Student: The target is a DUF1330 domain-containing protein from Maritimibacter: MGYEIEMRLWVRPGEDAGFQDYGSRTVAIMARHGARLLDVARPDAVNGPQEILRLRFPSQEAFGAYREDPALAALSDLRARVVKKTEVTA

The starting binder is an antibody Fv: VH: QVQLQQSGAELMKPGASVKISCKATGYTLTDYYMEWVKQRPGHGLEWIGEIDPKEGITHYNEKFKGKATFTADKSSNTAYMQLSSLTSEDSAVYYCARPGPKPSIPLGYWGQGTSVTVSS VL: DIKMTQSPSSMYASLGERVTITCKASQDIYSILNWFQQKPGKSPKTLIYRADKLEDGVPSRFSGSGSGQDYSLTISSLEYEDMGIYYCLQSVGVPMTFGSGTKLEIK

The predicted pose of the binder on its target:
Amino acid sequence: MGYEIEMRLWVRPGEDAGFQDYGSRTVAIMARHGARLLDVARPDAVNGPQEILRLRFPSQEAFGAYREDPALAALSDLRARVVKKTEVTA
Amino acid sequence: QVQLQQSGAELMKPGASVKISCKATGYTLTDYYMEWVKQRPGHGLEWIGEIDPKEGITHYNEKFKGKATFTADKSSNTAYMQLSSLTSEDSAVYYCARPGPKPSIPLGYWGQGTSVTVSS
Amino acid sequence: DIKMTQSPSSMYASLGERVTITCKASQDIYSILNWFQQKPGKSPKTLIYRADKLEDGVPSRFSGSGSGQDYSLTISSLEYEDMGIYYCLQSVGVPMTFGSGTKLEIK
């Protein structure tokens, strides 16, 4: 069973470069779990998210495994420095 | 054992439509995406698209939008691809394929292929 | 679309010879690259996944390498059963895209 998600990300002021680094690292981890990148949007809205990703995982189990991947946990300090807010919808 | 059994070869006239079946055994069809691939001599392999058989969600290669339509029948554990308005460019072998067994393997189990020949 | 440039398009090699086939992606694909073998009259079969991981049941003479945009498949000592067509595939984006194939013929 496929599992589609939308991730909306708000970036902390002044952290655009670090956010790009964080994003590249997380895409690589998601892809190891079979994720496929359906779409990327970068809206201009001042109070809205700076990046919206649409992803499909091959299963809900694969998404769960991604969430528990130690490589993702290793990014927690970087994420906290660069990401203001994350919203995930399925 | 996971197996994908496709319908037999088709000889078709230009302008007709054809429906290729892909019967899954050894697993429940609705647990995985079904992928569709075209193979034509001189053009290699092309991904046509995929269907989530449980929800009916489809993703098509833009090149095949309007040409291919995917459906699935849960009760017969069978996925289908219909090709419309056939031309000689549609003469090819068509495969269904399933992801796995590992998450990063998108085309791990393949059907035996269905040859479609469109007469000129 | 992510373009996969595969080379060579065909080659002749002798039994026991070392063979290398390459694929270049038009952008970073994060090592999410598969190698397939297709023998005459058969469906494709996965050899390598995630650029360098050998699928179960595939002989150890097959290996994969690469990262970023540049990837290769190596057969360390060619055997008769290795004749066929080889394809790479990226599955990060939509559409998934294959290399154009390499036909391997044995003298």

Where do they meet?

Tutor: The site spans the target's N-terminus, a helix carrying A28, A31, R32 and H33, and strands bearing R36, L37, L38 and R56. HC and LC mark the binder's heavy and light chains, each numbered sequentially. All structures and binding effects here are computed, with no experimental measurements behind them.

Student: Consider E to K at HC position 55, where the CDR-H2 glutamate only grazes target M1. Does predicted binding rise, fall or hold?

Tutor: It rises, making this variant the current lead. HC K55 and D52 both gain hydrogen bonds to the target's G2 backbone, and LC V94 gains one to target L37, while HC D31 and K54 lose contact with M1. The new backbone bonds probably outweigh those losses.

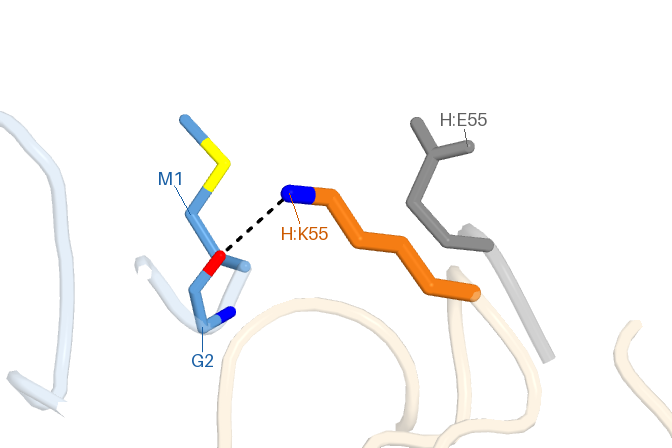
E to K at HC position 55 near target M1 and G2, with the old side chain gray, the new one orange and target residues blue. The close-ups each come from a single predicted structure, whose polar contacts are dashed; a bond that most other predictions lack is treated as absent in the text.

Student: HC P103, in CDR-H3, rests against target H33. Is P to D at position 103 expected to increase affinity?

Tutor: No, little change is expected, so proline stays. Aspartate still lies against H33, and HC K54 regains target M1. That H33 contact apparently doesn't require proline.

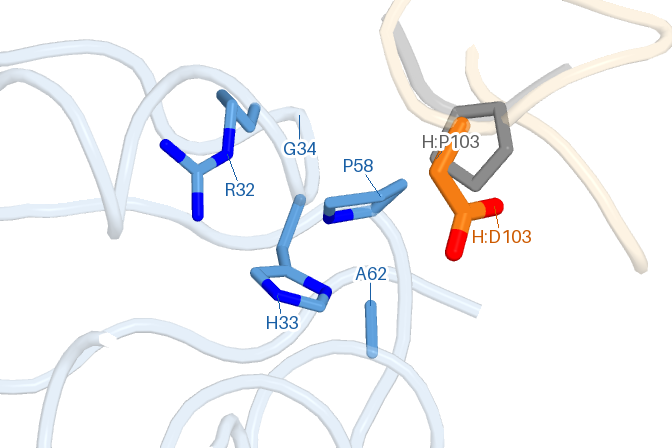
P to D at HC position 103, with target R32, H33 and P58.

Student: LC R50, in CDR-L2, lies against target R32 despite their like charges. Evaluate R to K at position 50: better, worse or equivalent?

Tutor: Much worse in the prediction, with no reliable binding mode. Lysine keeps the charge, so the loss may involve arginine's flat guanidinium group, which can stack against another arginine.

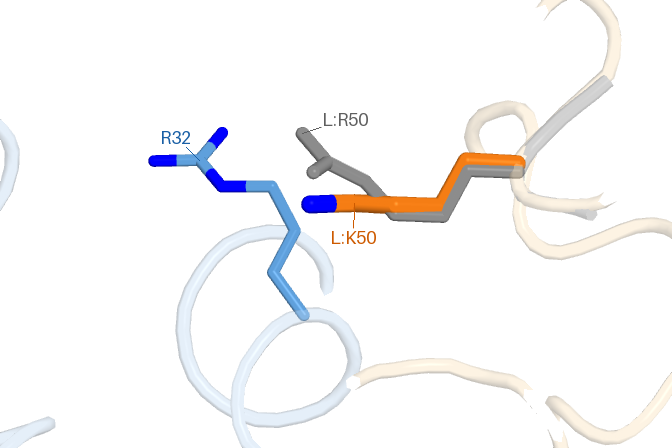
R to K at LC position 50, overlaid on the lead's pose beside target R32.

Student: LC S91, in CDR-L3, just brushes target A35 and R36. If the binder carried S to E at position 91, would binding strengthen?

Tutor: No, it is predicted to weaken sharply, and the binder's placement becomes uncertain. An acid near R36 sounds attractive, but there may be no room for a long, charged side chain.

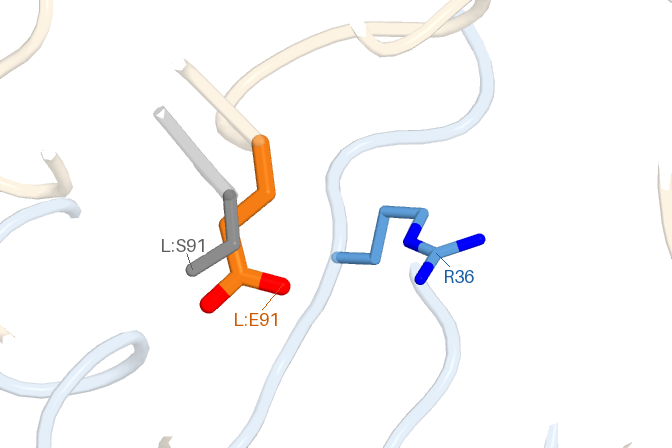
S to E at LC position 91, with target R36.

Student: Consider Y to L at HC position 33, in CDR-H1, where tyrosine lies against target G2 and R56. What happens to predicted binding?

Tutor: It drops steeply. Leucine still touches R56 but misses G2, while HC E35 loses its salt bridge to R56 and HC H59 its packing there. The broad aromatic ring probably helps hold that arginine among its partners.

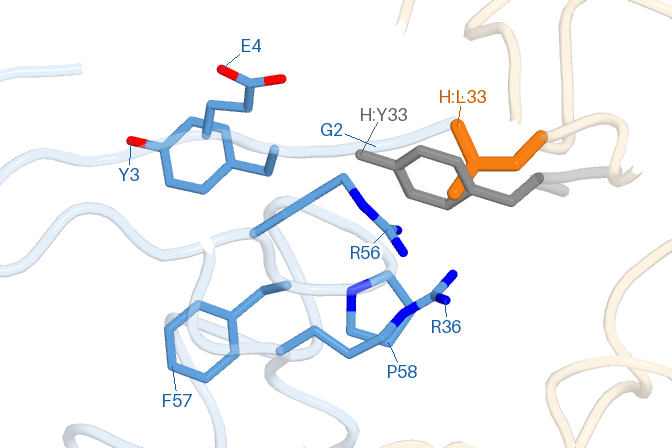
Y to L at HC position 33, with target G2, R36 and R56.

Student: Is Y to T at HC position 33, together with P to F at HC position 103, expected to increase affinity? The originals touch target G2 and R56, and target H33, respectively.

Tutor: No, a large decrease is expected, with no dependable pose. Losing the tyrosine could suffice, given the leucine result, but the two mutations can't be separated here.

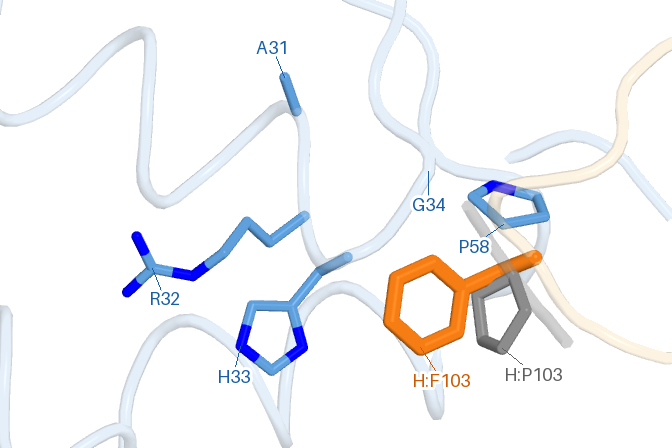
P to F at HC position 103, with target R32, H33 and P58.

Student: Evaluate P to K at HC position 103 with V to T at LC position 94. The proline meets target H33; the CDR-L3 valine touches target L38 and bonds to L37 through their backbones.

Tutor: A far worse binder is predicted, its position unresolved. Lysine might be repelled by target R32, or threonine might be too polar beside L38. Either or both could be responsible.

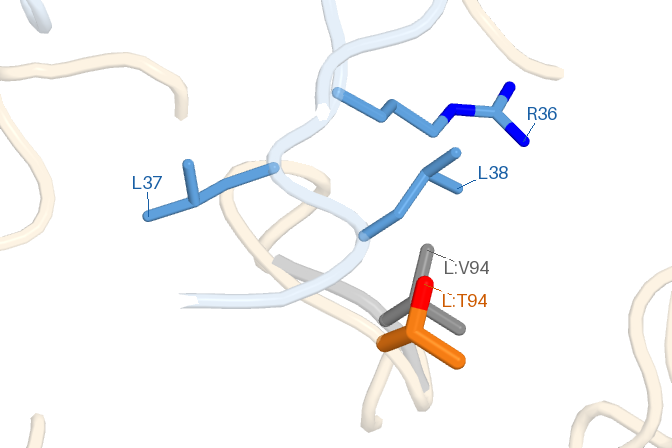
V to T at LC position 94, overlaid on the lead's pose near target R36, L37 and L38.

Student: HC E35 forms salt bridges with target R36 and R56, while HC H59 hydrogen-bonds to target E4 and contacts L38 and R56. With E to L at position 35 and H to R at position 59, would binding strengthen?

Tutor: No, it is predicted to weaken greatly, and no trustworthy complex emerges. Together they remove a negative charge and add a positive one beside the target's arginines, which is plausibly unfavorable.

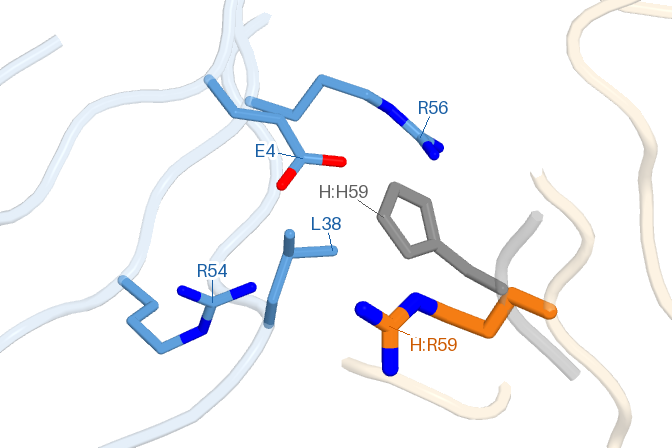
H to R at HC position 59, with target E4, L38 and R56.

Student: Consider Y to E at HC position 33 with P to Q at HC position 103, replacing the ring on target G2 and R56 and the proline on target H33. Does binding rise, fall or hold?

Tutor: Predicted binding falls a long way, without a settled pose. Glutamate could in principle pair with R56, but may not replace the ring's packing. The glutamine's share is unknown.

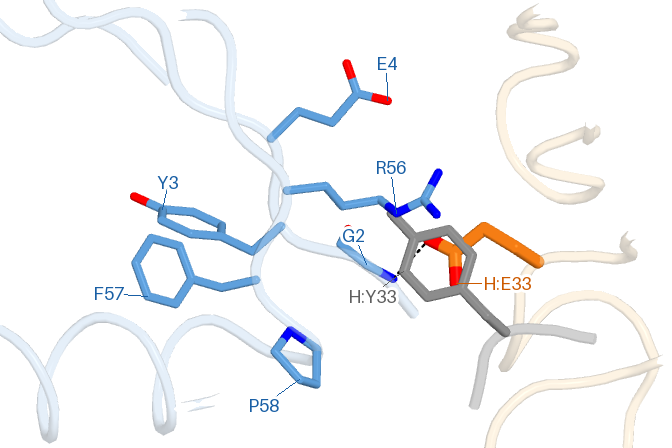
Y to E at HC position 33, with target G2, E4 and R56.

Student: Is Y to R at HC position 33, plus R to Q at LC position 50, expected to increase affinity? The tyrosine contacts target G2 and R56, and the arginine target R32.

Tutor: No, a severe decrease is expected, and the docking is unreliable. Both positions have already suffered from single mutations, so either could explain it. The new arginine may also repel R56.

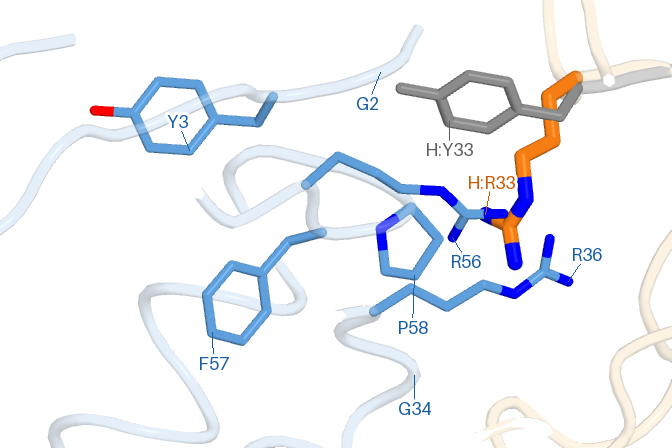
Y to R at HC position 33, overlaid on the lead's pose near target G2, R36 and R56.

Student: Evaluate P to Y at HC position 103 alone, again replacing the proline against target H33.

Tutor: A better binder is predicted, and it becomes the current lead. Tyrosine keeps H33 and reaches target P58 and A62, while HC Y33, D52 and K54 gain packing against target M1. The broader contact probably helps.

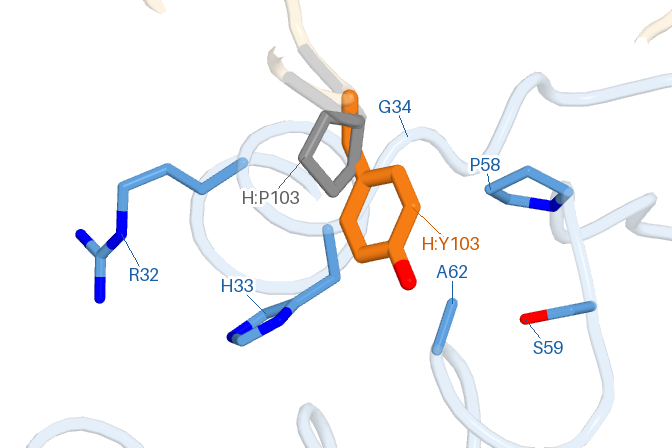
P to Y at HC position 103, with target H33, P58 and A62.

Student: HC K54 rests on target M1, and LC G93 hardly reaches target L37. With K to E at HC position 54 and G to H at LC position 93, would binding strengthen?

Tutor: Yes, it is predicted to, and both mutations enter the current lead. HC E54 keeps the packing and adds a hydrogen bond to M1's backbone, while LC H93 remains only marginally in contact with L37. The new bond is a plausible cause, but neither mutation appears alone.

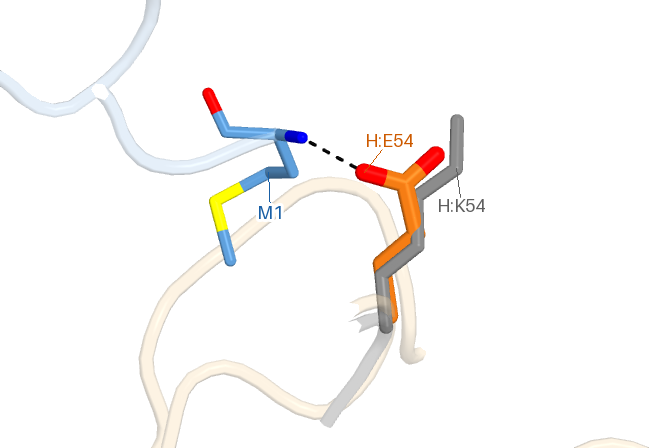
K to E at HC position 54, with target M1.

Student: Consider S to R at LC position 91, where serine now just skims target R36. Which way does predicted binding go?

Tutor: Far down, with no credible pose. Since both glutamate and arginine fare badly, limited space seems a likelier explanation than the sign of the charge.

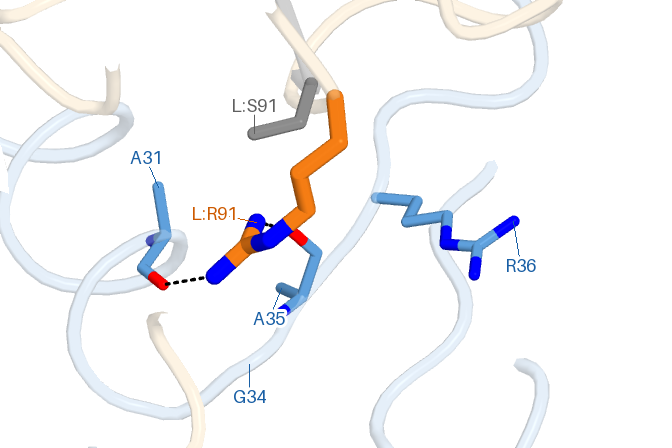
S to R at LC position 91, with target A31, A35 and R36.

Student: HC Y103 covers target H33, P58 and A62. Is Y to S at position 103 expected to increase affinity?

Tutor: No, it is expected to stay about level, so tyrosine remains. Serine gives up P58 and A62 but keeps H33 and hydrogen-bonds to the target's R32 backbone. That bond may compensate, so bulk is apparently not essential here.

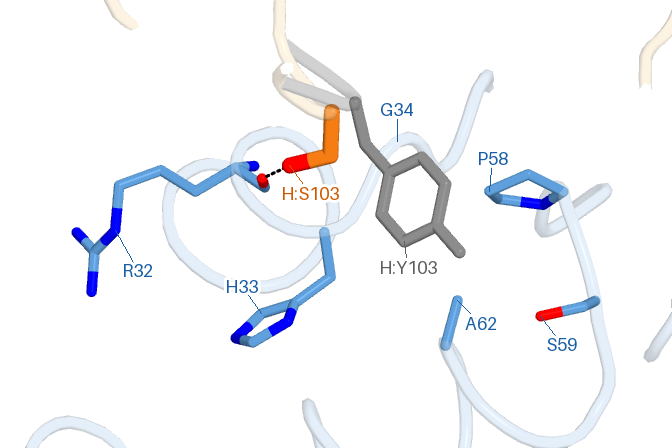
Y to S at HC position 103, with target R32, H33, P58 and A62.

Student: Evaluate E to D at HC position 50, a CDR-H2 glutamate forming salt bridges with target R36 and R56.

Tutor: Roughly equivalent in the prediction, and glutamate stays. Aspartate keeps the salt bridges, though HC H59 slips off R56. Charge seems to matter more than exact length.

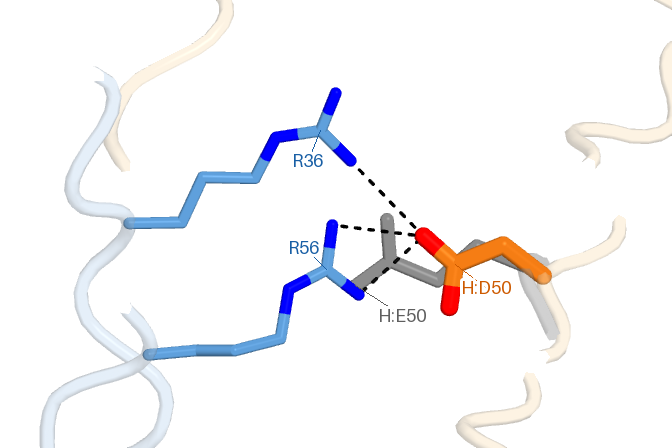
E to D at HC position 50, with target R36 and R56.

Student: Which design comes out best?

Tutor: The current lead, with E to K at HC position 55, P to Y at HC position 103, K to E at HC position 54 and G to H at LC position 93. It has a confidently modelled interface and is predicted to bind far better than the start.

Its sequence is: VH: QVQLQQSGAELMKPGASVKISCKATGYTLTDYYMEWVKQRPGHGLEWIGEIDPEKGITHYNEKFKGKATFTADKSSNTAYMQLSSLTSEDSAVYYCARPGPKYSIPLGYWGQGTSVTVSS VL: DIKMTQSPSSMYASLGERVTITCKASQDIYSILNWFQQKPGKSPKTLIYRADKLEDGVPSRFSGSGSGQDYSLTISSLEYEDMGIYYCLQSVHVPMTFGSGTKLEIK

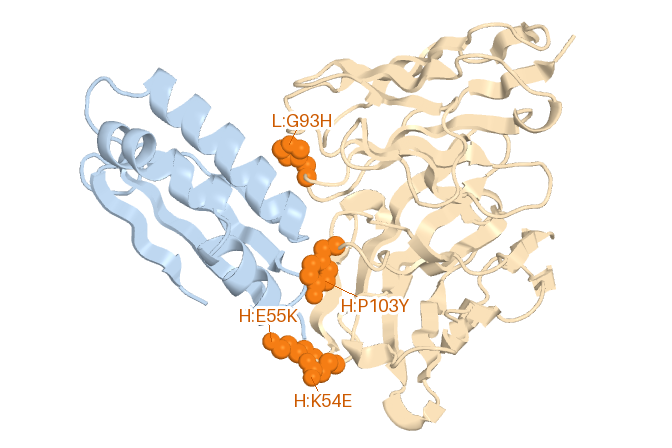
The whole final complex, with the target pale blue, the binder pale orange and side chains that differ from the start as orange spheres.

Student: What does this target want from a binder?

Tutor: The predictions favor acids at HC positions 35 and 50 facing target R36 and R56, with tyrosine at HC position 33 and histidine at 59 alongside. They favor hydrogen bonds to the target's N-terminal backbone from HC D52, E54 and K55. HC position 103 is more flexible, with tyrosine or serine serving similarly beside target H33.

In the lead, LC Y30 and I32 cover the target's helix, and LC V92 and V94 bond to the target's L37 backbone. The predictions favor keeping arginine at LC position 50 and a small residue at LC position 91. They disfavor long, charged side chains at the latter, and losing the HC Y33 ring. The support for HC E35, E54 and H59 and LC V94 is less certain, because those positions change only in pairs.